# Reading mutations in an antibody Fv against a phage protein

The starting design is an antibody Fv modelled against a phage protein. Its VH loops gather around the target's Trp38, with acidic side chains reaching target Lys34, Arg41, Lys48 and Arg50. VL touches target Arg39, Gln42 to Gly44, and a second patch around Glu86.

Target: MKPSELIRNYFKEHTGKTEADCAKATGVERNTVKQCVWRDRQRGLATKDRATGFVTYEDGFAEIPEKINGHPLAKVSHEMLNRLLEQTEFITDDELLLRYSKEIRLYIAELKGLLR

Starting design: VH: QVQLVQSGGEVKKPGASVKVSCKASGYTYTEIPTSWVRQAPGQGLEWMGWIIPEFGMTNYEQKFQGRVTMTTDTSTGTAYMELRSLTSDDTAVYYCARRGEYDDDRTLIFGFAVWGQGTTVTVSS VL: DIQLTQSPDSLAVSLGERATINCKSSQSVFNVGFLKHLLAWYQQKPGQPPKLLIYWASKRASGVPDRFSGSGSGTDFTLTISSLQAEDVAVYYCQQSLNEQSTFGGGTKVDIK

In silico complex, binder last:
Amino acid sequence: MKPSELIRNYFKEHTGKTEADCAKATGVERNTVKQCVWRDRQRGLATKDRATGFVTYEDGFAEIPEKINGHPLAKVSHEMLNRLLEQTEFITDDELLLRYSKEIRLYIAELKGLLR
Amino acid sequence: QVQLVQSGGEVKKPGASVKVSCKASGYTYTEIPTSWVRQAPGQGLEWMGWIIPEFGMTNYEQKFQGRVTMTTDTSTGTAYMELRSLTSDDTAVYYCARRGEYDDDRTLIFGFAVWGQGTTVTVSS
Amino acid sequence: DIQLTQSPDSLAVSLGERATINCKSSQSVFNVGFLKHLLAWYQQKPGQPPKLLIYWASKRASGVPDRFSGSGSGTDFTLTISSLQAEDVAVYYCQQSLNEQSTFGGGTKVDIK
């Protein structure tokens, strides 16, 4: 299992934990844990509480879930979802935004269906 | 509030190396990259790479790979950029810069909000 | 590598008129985790370091006058100065920061006509 997978799984299964806690529990070198968490924070996939050092990972579809990453429909659905999300940032027309929201929900439902 | 203070200007001969320092005053967060950006006279901005002081991780622009070394001294809050094998094309003002944290409305700043004053490096025979 | 192409290279605009600066990226700079485009705009006056104006493509940095606005569509981004003031004479740069890399546009010089 890749170090990045061990790190991400640890934080998804344990709340209120630091990078040091992760390194101790997983055996991954502490600097490797820090780099993985830092990269995931720059991608918007993780947050780190500045006062406590606690790391939280997001469970959204910003990244294809590992469970379905090899599935051809997962890749296509995730690409379409990202295209639609990108378009909505600059939409100011409420009716057009509602239409995009409906399509976005359909792709999210498709991705969730693949996880079952 | 973070301020970035750079070392003084330098004059170098072709083939030499230069090492520019960038000290963060009031620096309390070591996981924010220190980036290096240069600007040749009359030219635009050119990103060179960054270093993360906390764990020394670097990322260099491909053009500079093999010629640049970025380091930090976390005890003093100082970042360093060393450029080797200088040519006249390396004559430029060298800036250090870093991303801000949060704006007044708590929005994460994903841009270089803090810049050093610049260090002029002149390479001439 | 993501390349940014700015246009025009320079423009002259009468005081109080609208200045429009374009930046085109060679590929998307959209970050799916933040749901934002990683595009920033900077103002640089002679002898000074750049000053951050806009980040997330359209978010004005604190202390930046509201005559500055950023917008985008796909890979095309625009900085607009709605009513040019004398202090807005500068060179303007766009920047992308996707995938731990960064690239600046070539710059646009704005002058008073």

All structures, and all verdicts on whether binding rises, falls or holds, are computed rather than measured. Numbering runs sequentially along each chain, and binder residues are marked VH or VL. Each round is compared with the reference, the best design so far.

## Round 1: VH threonine 28 to glycine, isoleucine 52 to threonine, glutamate 54 to glycine and phenylalanine 55 to isoleucine

VH Thr28 has no steady contact. In CDR-H2, Ile52 rests on target Trp38, Glu54 pairs with target Lys34, and Phe55 covers target Asn31, Lys34, Gln35 and Trp38. What do these mutations do to binding?

Prediction: They impair it greatly, and the reference stands. No reliable pose emerges. Losing a salt bridge and hydrophobic cover together may be responsible.

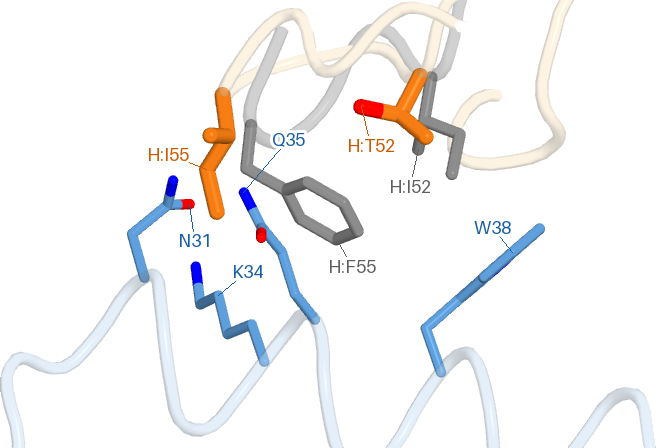
VH phenylalanine 55 to isoleucine and isoleucine 52 to threonine near target Lys34, Gln35 and Trp38, with old side chains gray, new ones orange and target residues blue. Only one of the repeated predictions is pictured each time, with dashes for its possible hydrogen bonds; the text goes by what most predictions agree on, which may be fewer bonds.

## Round 2: VH isoleucine 52 to valine

VH Ile52 lies against target Trp38. How would trimming one carbon change engagement with the target?

Prediction: It strengthens engagement, and this becomes the reference. VH Val52 keeps the contact. VH Tyr27 gains a hydrogen bond to target Arg50, VL Glu100 gains a salt bridge to target Arg43, and VH Glu31 no longer sits near the like-charged target Glu19. The smaller side chain may let the Fv settle better.

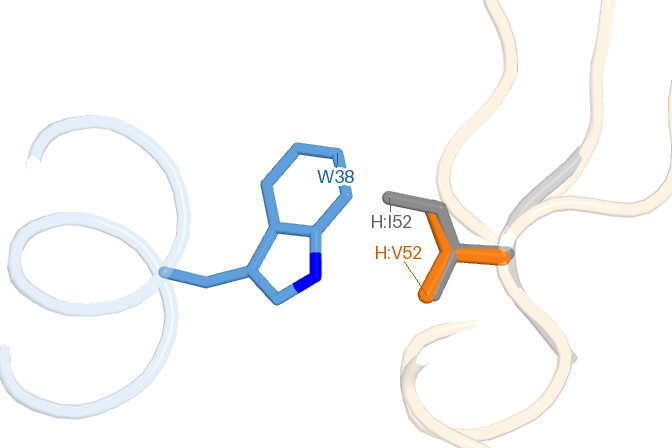
VH isoleucine 52 to valine beside target Trp38.

## Round 3: VH glutamate 31 to lysine and methionine 57 to tyrosine

VH Glu31 contacts target Trp38 and forms salt bridges with target Arg41 and Lys48. VH Met57 lies on target Gln35 and Trp38. What would you expect this pair to do to binding strength, if anything?

Prediction: Probably weaken it severely, so the reference stays. The variant cannot be placed with confidence. Lysine facing two positive residues suggests repulsion, though the bulkier tyrosine may contribute.

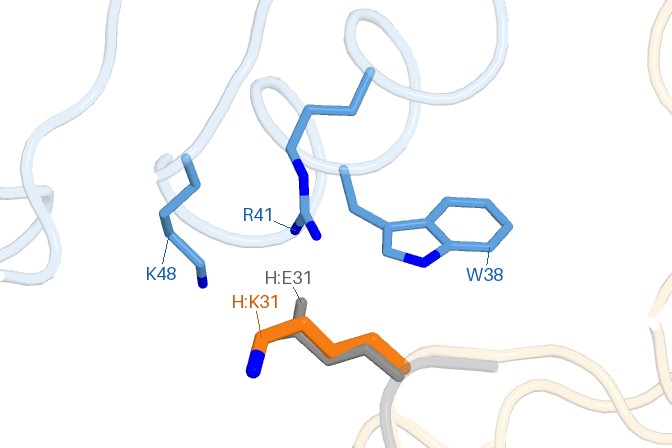
VH glutamate 31 to lysine near target Trp38, Arg41 and Lys48.

## Round 4: VH valine 52 to phenylalanine and tyrosine 102 to asparagine; VL valine 32 to threonine and glutamate 100 to glutamine

VH Val52 touches target Trp38, and VH Tyr102 grazes target Arg50. VL Val32 now lacks a steady partner, while VL Glu100 bridges target Arg39 and Arg43. Does this set strengthen binding?

Prediction: No, binding gets much weaker, and the set is dropped. Without a dependable pose, crowding at target Trp38 and the loss of both salt bridges remain plausible but unseparated causes.

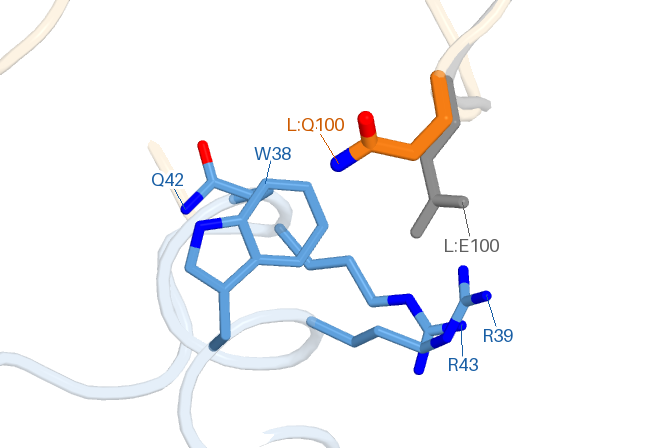
VL glutamate 100 to glutamine near target Arg39 and Arg43.

## Round 5: VL leucine 38 to asparagine and leucine 98 to tyrosine

Neither leucine, in CDR-L1 and CDR-L3 respectively, touches the target consistently. What is the consequence for binding?

Prediction: Improvement. Both mutations join the reference. Neither new residue makes a steady contact, so the contacts do not explain the gain.

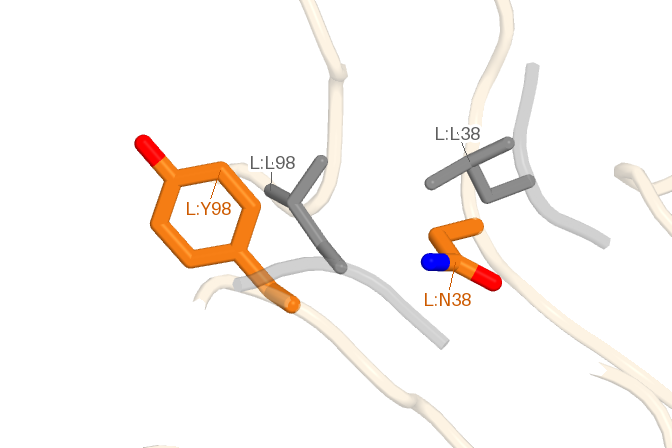
VL leucine 38 to asparagine and leucine 98 to tyrosine, with no target residue near enough to show.

## Round 6: VL glycine 33 to aspartate

VL Gly33, in CDR-L1, brushes target Arg43, Gly44 and Leu45. Is binding increased, decreased or unchanged?

Prediction: Sharply decreased, leaving the reference in place. No convincing pose is found. Despite the nearby arginine, there may be no room for a side chain, or the loop may need glycine's backbone freedom.

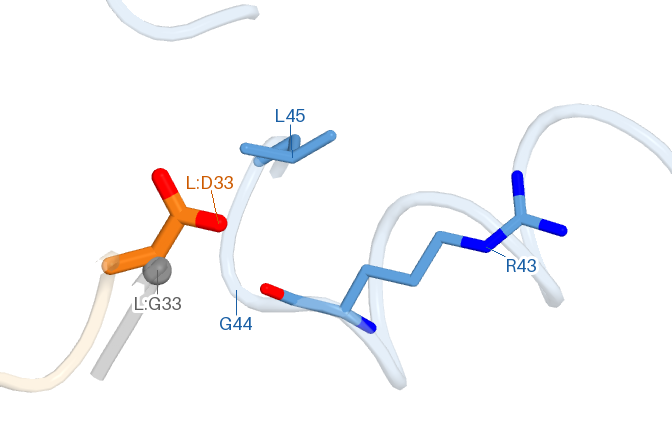
VL glycine 33 to aspartate beside target Arg43, Gly44 and Leu45.

## Round 7: VH leucine 108 to histidine

VH Leu108, in CDR-H3, leans on target Gln42. Briefly, what happens to binding?

Prediction: It is impaired, and leucine is kept. The pose shifts and VH His108 finds no lasting partner. A polar ring apparently replaces leucine's packing poorly.

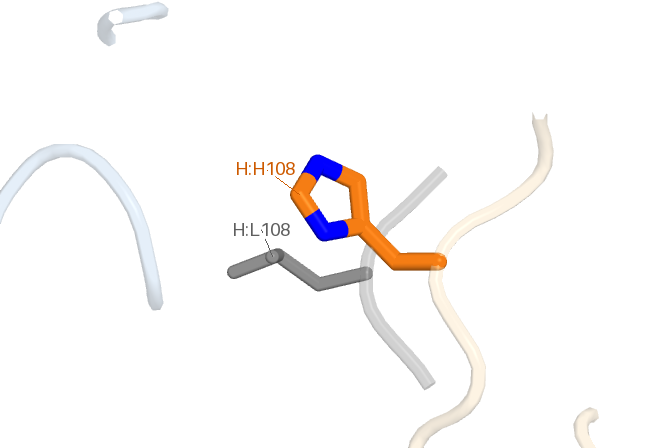
VH leucine 108 to histidine, with no target residue within drawing range.

## Round 8: VH tyrosine 29 to aspartate; VL phenylalanine 30 to lysine

VH Tyr29 lies against target Arg50, while VL Phe30 has no regular contact in this reference. How would the pair change engagement?

Prediction: It leaves engagement about the same and is not carried forward. In a shifted pose, VH Asp29 pairs with target Arg50 and VL Lys30 with target Glu89. VL Asn31 and Gly33 add hydrogen bonds to the target backbone. The new bonds may merely offset lost aromatic packing and the cost of shedding water.

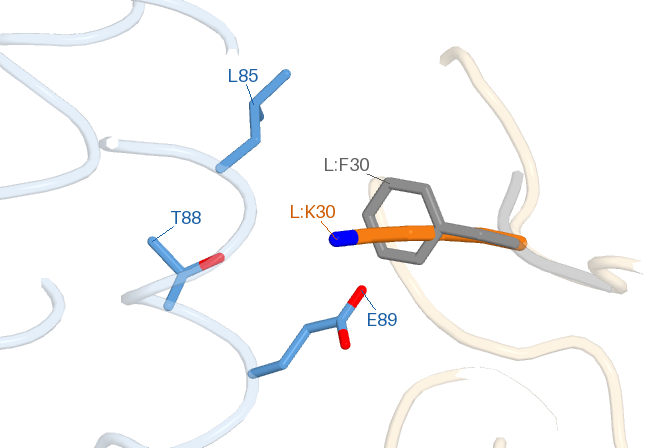
VL phenylalanine 30 to lysine near target Leu85, Thr88 and Glu89.

## Round 9: VH tyrosine 102 to histidine and leucine 108 to phenylalanine; VL phenylalanine 34 to proline and leucine 35 to isoleucine

VH Tyr102 now hydrogen-bonds to target Arg41, and VH Leu108 meets target Gln42. VL Phe34 covers target Arg43 and Gly44, while VL Leu35 has no steady contact. What would you expect for binding strength?

Prediction: Probably a steep fall, so the reference holds. The pose is too uncertain to read. Three contacting residues change at once, and proline may also distort CDR-L1.

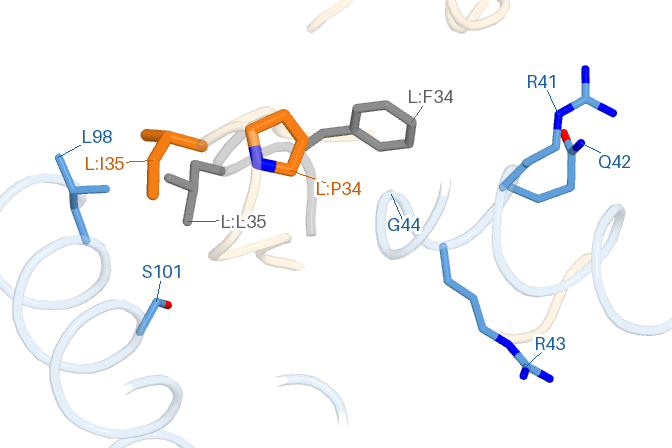
VL phenylalanine 34 to proline and leucine 35 to isoleucine near target Gln42, Arg43 and Gly44.

## Round 10: VH glycine 100 to proline and aspartate 103 to alanine; VL valine 32 to phenylalanine and alanine 61 to leucine

None of these residues holds a steady contact with the target. Does the set strengthen binding?

Prediction: Yes, and all four enter the reference. VH Ala103 just reaches target Arg50, and VL Phe32 skims target Arg83, while the other two make no steady contact. As the pose shifts, VH Asp105 gains packing and a salt bridge with target Arg41, and VH Tyr102 gains a backbone hydrogen bond with target Arg50. A reshaped CDR-H3 could explain this, but no single mutation can be credited.

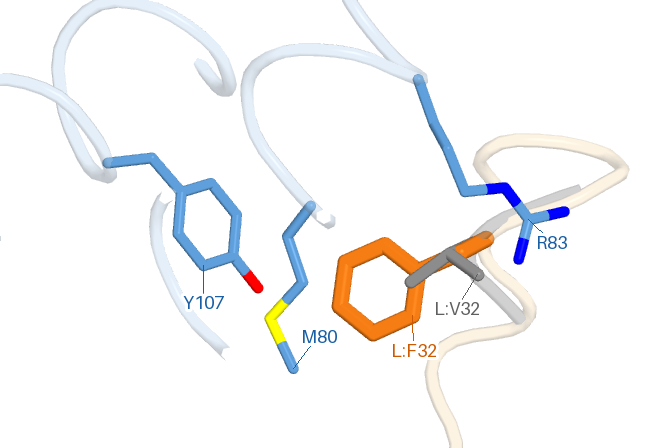
VL valine 32 to phenylalanine near target Met80, Arg83 and Tyr107.

## Round 11: VH arginine 99 to methionine; VL phenylalanine 32 to methionine

VH Arg99 hydrogen-bonds to target Gln42, and VL Phe32 lightly touches target Arg83. Which verdict describes the effect on binding?

Prediction: Decline. It is large, and the reference is retained. The pose moves, VL Met32 meets target Thr88, and VH Met99 loses contact. VH Asp105 releases target Arg41 and Thr47, and VH Glu31 again nears target Glu19. Methionine cannot replace arginine's hydrogen bond, which may help position CDR-H3.

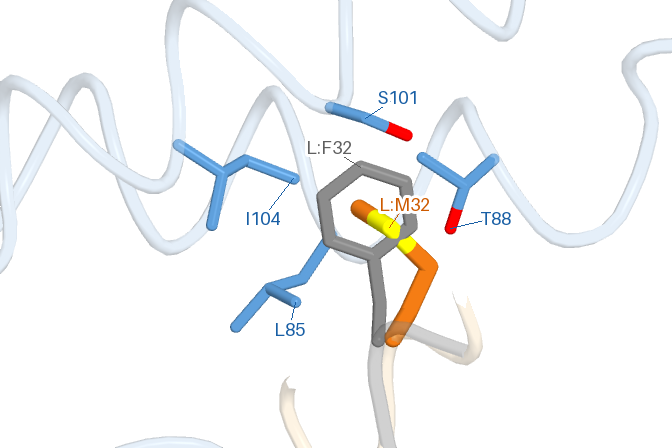
VL phenylalanine 32 to methionine near target Leu85 and Thr88.

## Round 12: VH alanine 103 to aspartate, aspartate 105 to lysine and phenylalanine 110 to isoleucine; VL phenylalanine 32 to valine

VH Ala103 and VL Phe32 graze target Arg50 and Arg83, respectively. VH Asp105 engages target Arg41, Thr47 and the Lys48 backbone, and VH Phe110 rests on target Gln42. Is binding increased, decreased or unchanged?

Prediction: Decreased, so the set is discarded. In the altered pose, all three new VH residues lack steady contacts, and VH Tyr102 and Leu108 lose their hold on target Arg50 and Gln42. VL Val32 reaches target Phe61 and VL Phe30 reaches target Leu85, apparently without compensating. Charge reversal beside target Arg41 is one likely contributor.

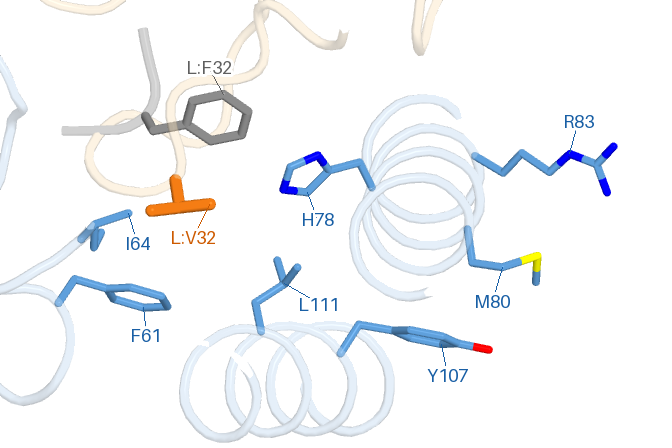
VL phenylalanine 32 to valine near target Phe61, Ile64 and Arg83.

## Round 13: VH tyrosine 27 to serine and proline 33 to leucine

VH Tyr27 currently has no steady partner, and VH Pro33 sits against target Trp38. In brief, what happens to binding?

Prediction: It suffers, and the reference remains. VH Leu33 still touches target Trp38 and VH Ser27 stays unengaged, but the pose shifts and VL Phe32 meets target Ile64. The contacts explain little, though either mutation might alter the shape of CDR-H1.

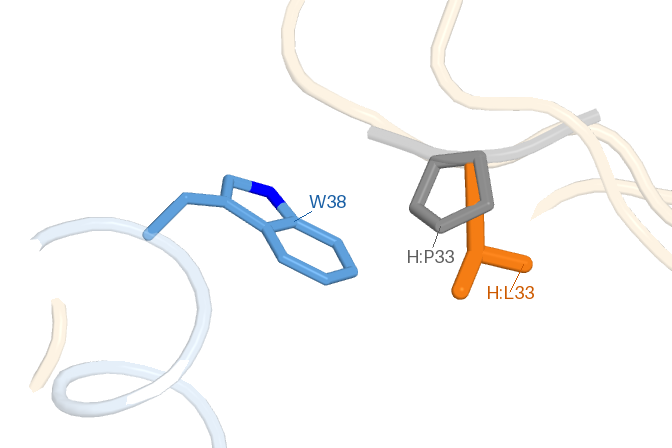
VH proline 33 to leucine beside target Trp38.

## Round 14: VL phenylalanine 34 to asparagine

VL Phe34 lies across target Arg43 and Gly44. How would asparagine change engagement?

Prediction: It weakens engagement, so phenylalanine stays. VL Asn34 only brushes target Arg43. The shifted pose gives VL Asn31 a hydrogen bond to that residue's backbone, but VH Asp105 and Phe110 lose packing against target Arg41 and Gln42. The broad ring probably helps seat both chains.

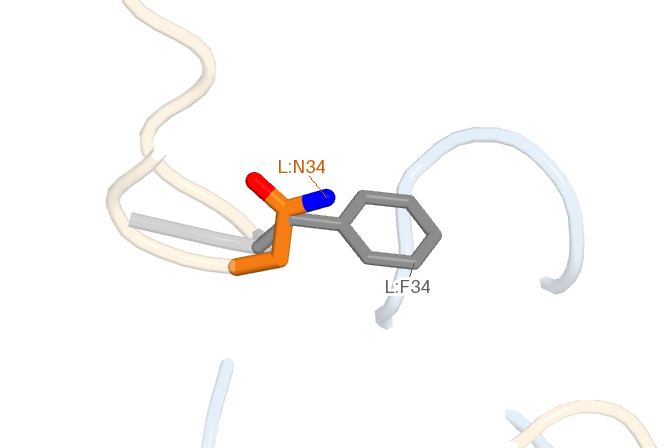
VL phenylalanine 34 to asparagine, with no target residue close enough to appear.

## What the target wants from a binder

The best design is the round 10 reference, which also carries the mutations of rounds 2 and 5. It is predicted to bind far better than the start, with moderate confidence in the modelled interface.

Final design: VH: QVQLVQSGGEVKKPGASVKVSCKASGYTYTEIPTSWVRQAPGQGLEWMGWIVPEFGMTNYEQKFQGRVTMTTDTSTGTAYMELRSLTSDDTAVYYCARRPEYADDRTLIFGFAVWGQGTTVTVSS VL: DIQLTQSPDSLAVSLGERATINCKSSQSVFNFGFLKHNLAWYQQKPGQPPKLLIYWASKRLSGVPDRFSGSGSGTDFTLTISSLQAEDVAVYYCQQSYNEQSTFGGGTKVDIK

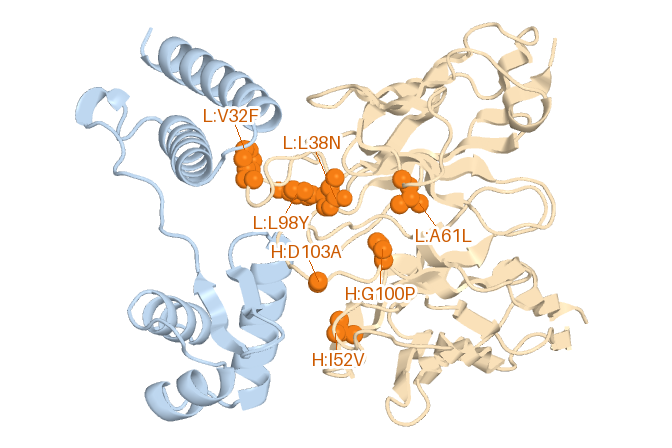
The final complex, with the target pale blue, the binder pale orange and side chains that differ from the start as orange spheres.

The predictions favor hydrophobic cover around target Trp38, supplied by VH Pro33, Trp50, Phe55, Met57 and a compact Val52. The surrounding positive charges suit acidic partners: VH Glu31 for target Arg41 and Lys48, VH Glu54 for target Lys34, VH Asp105 for target Arg41, and VL Glu100 for target Arg39 and Arg43.

At target Gln42, the favored designs combine a hydrogen bond from VH Arg99 with packing from VH Leu108 and Phe110. Beside target Arg43 and Gly44, they keep a tiny VL Gly33 and an aromatic VL Phe34.

Single mutations argue against aspartate at VL 33, histidine at VH 108 and asparagine at VL 34. Grouped mutations suggest, less directly, avoiding the loss or reversal of the acidic contacts. Extra salt bridges alone do not guarantee a predicted gain, while positions with little direct contact can still matter.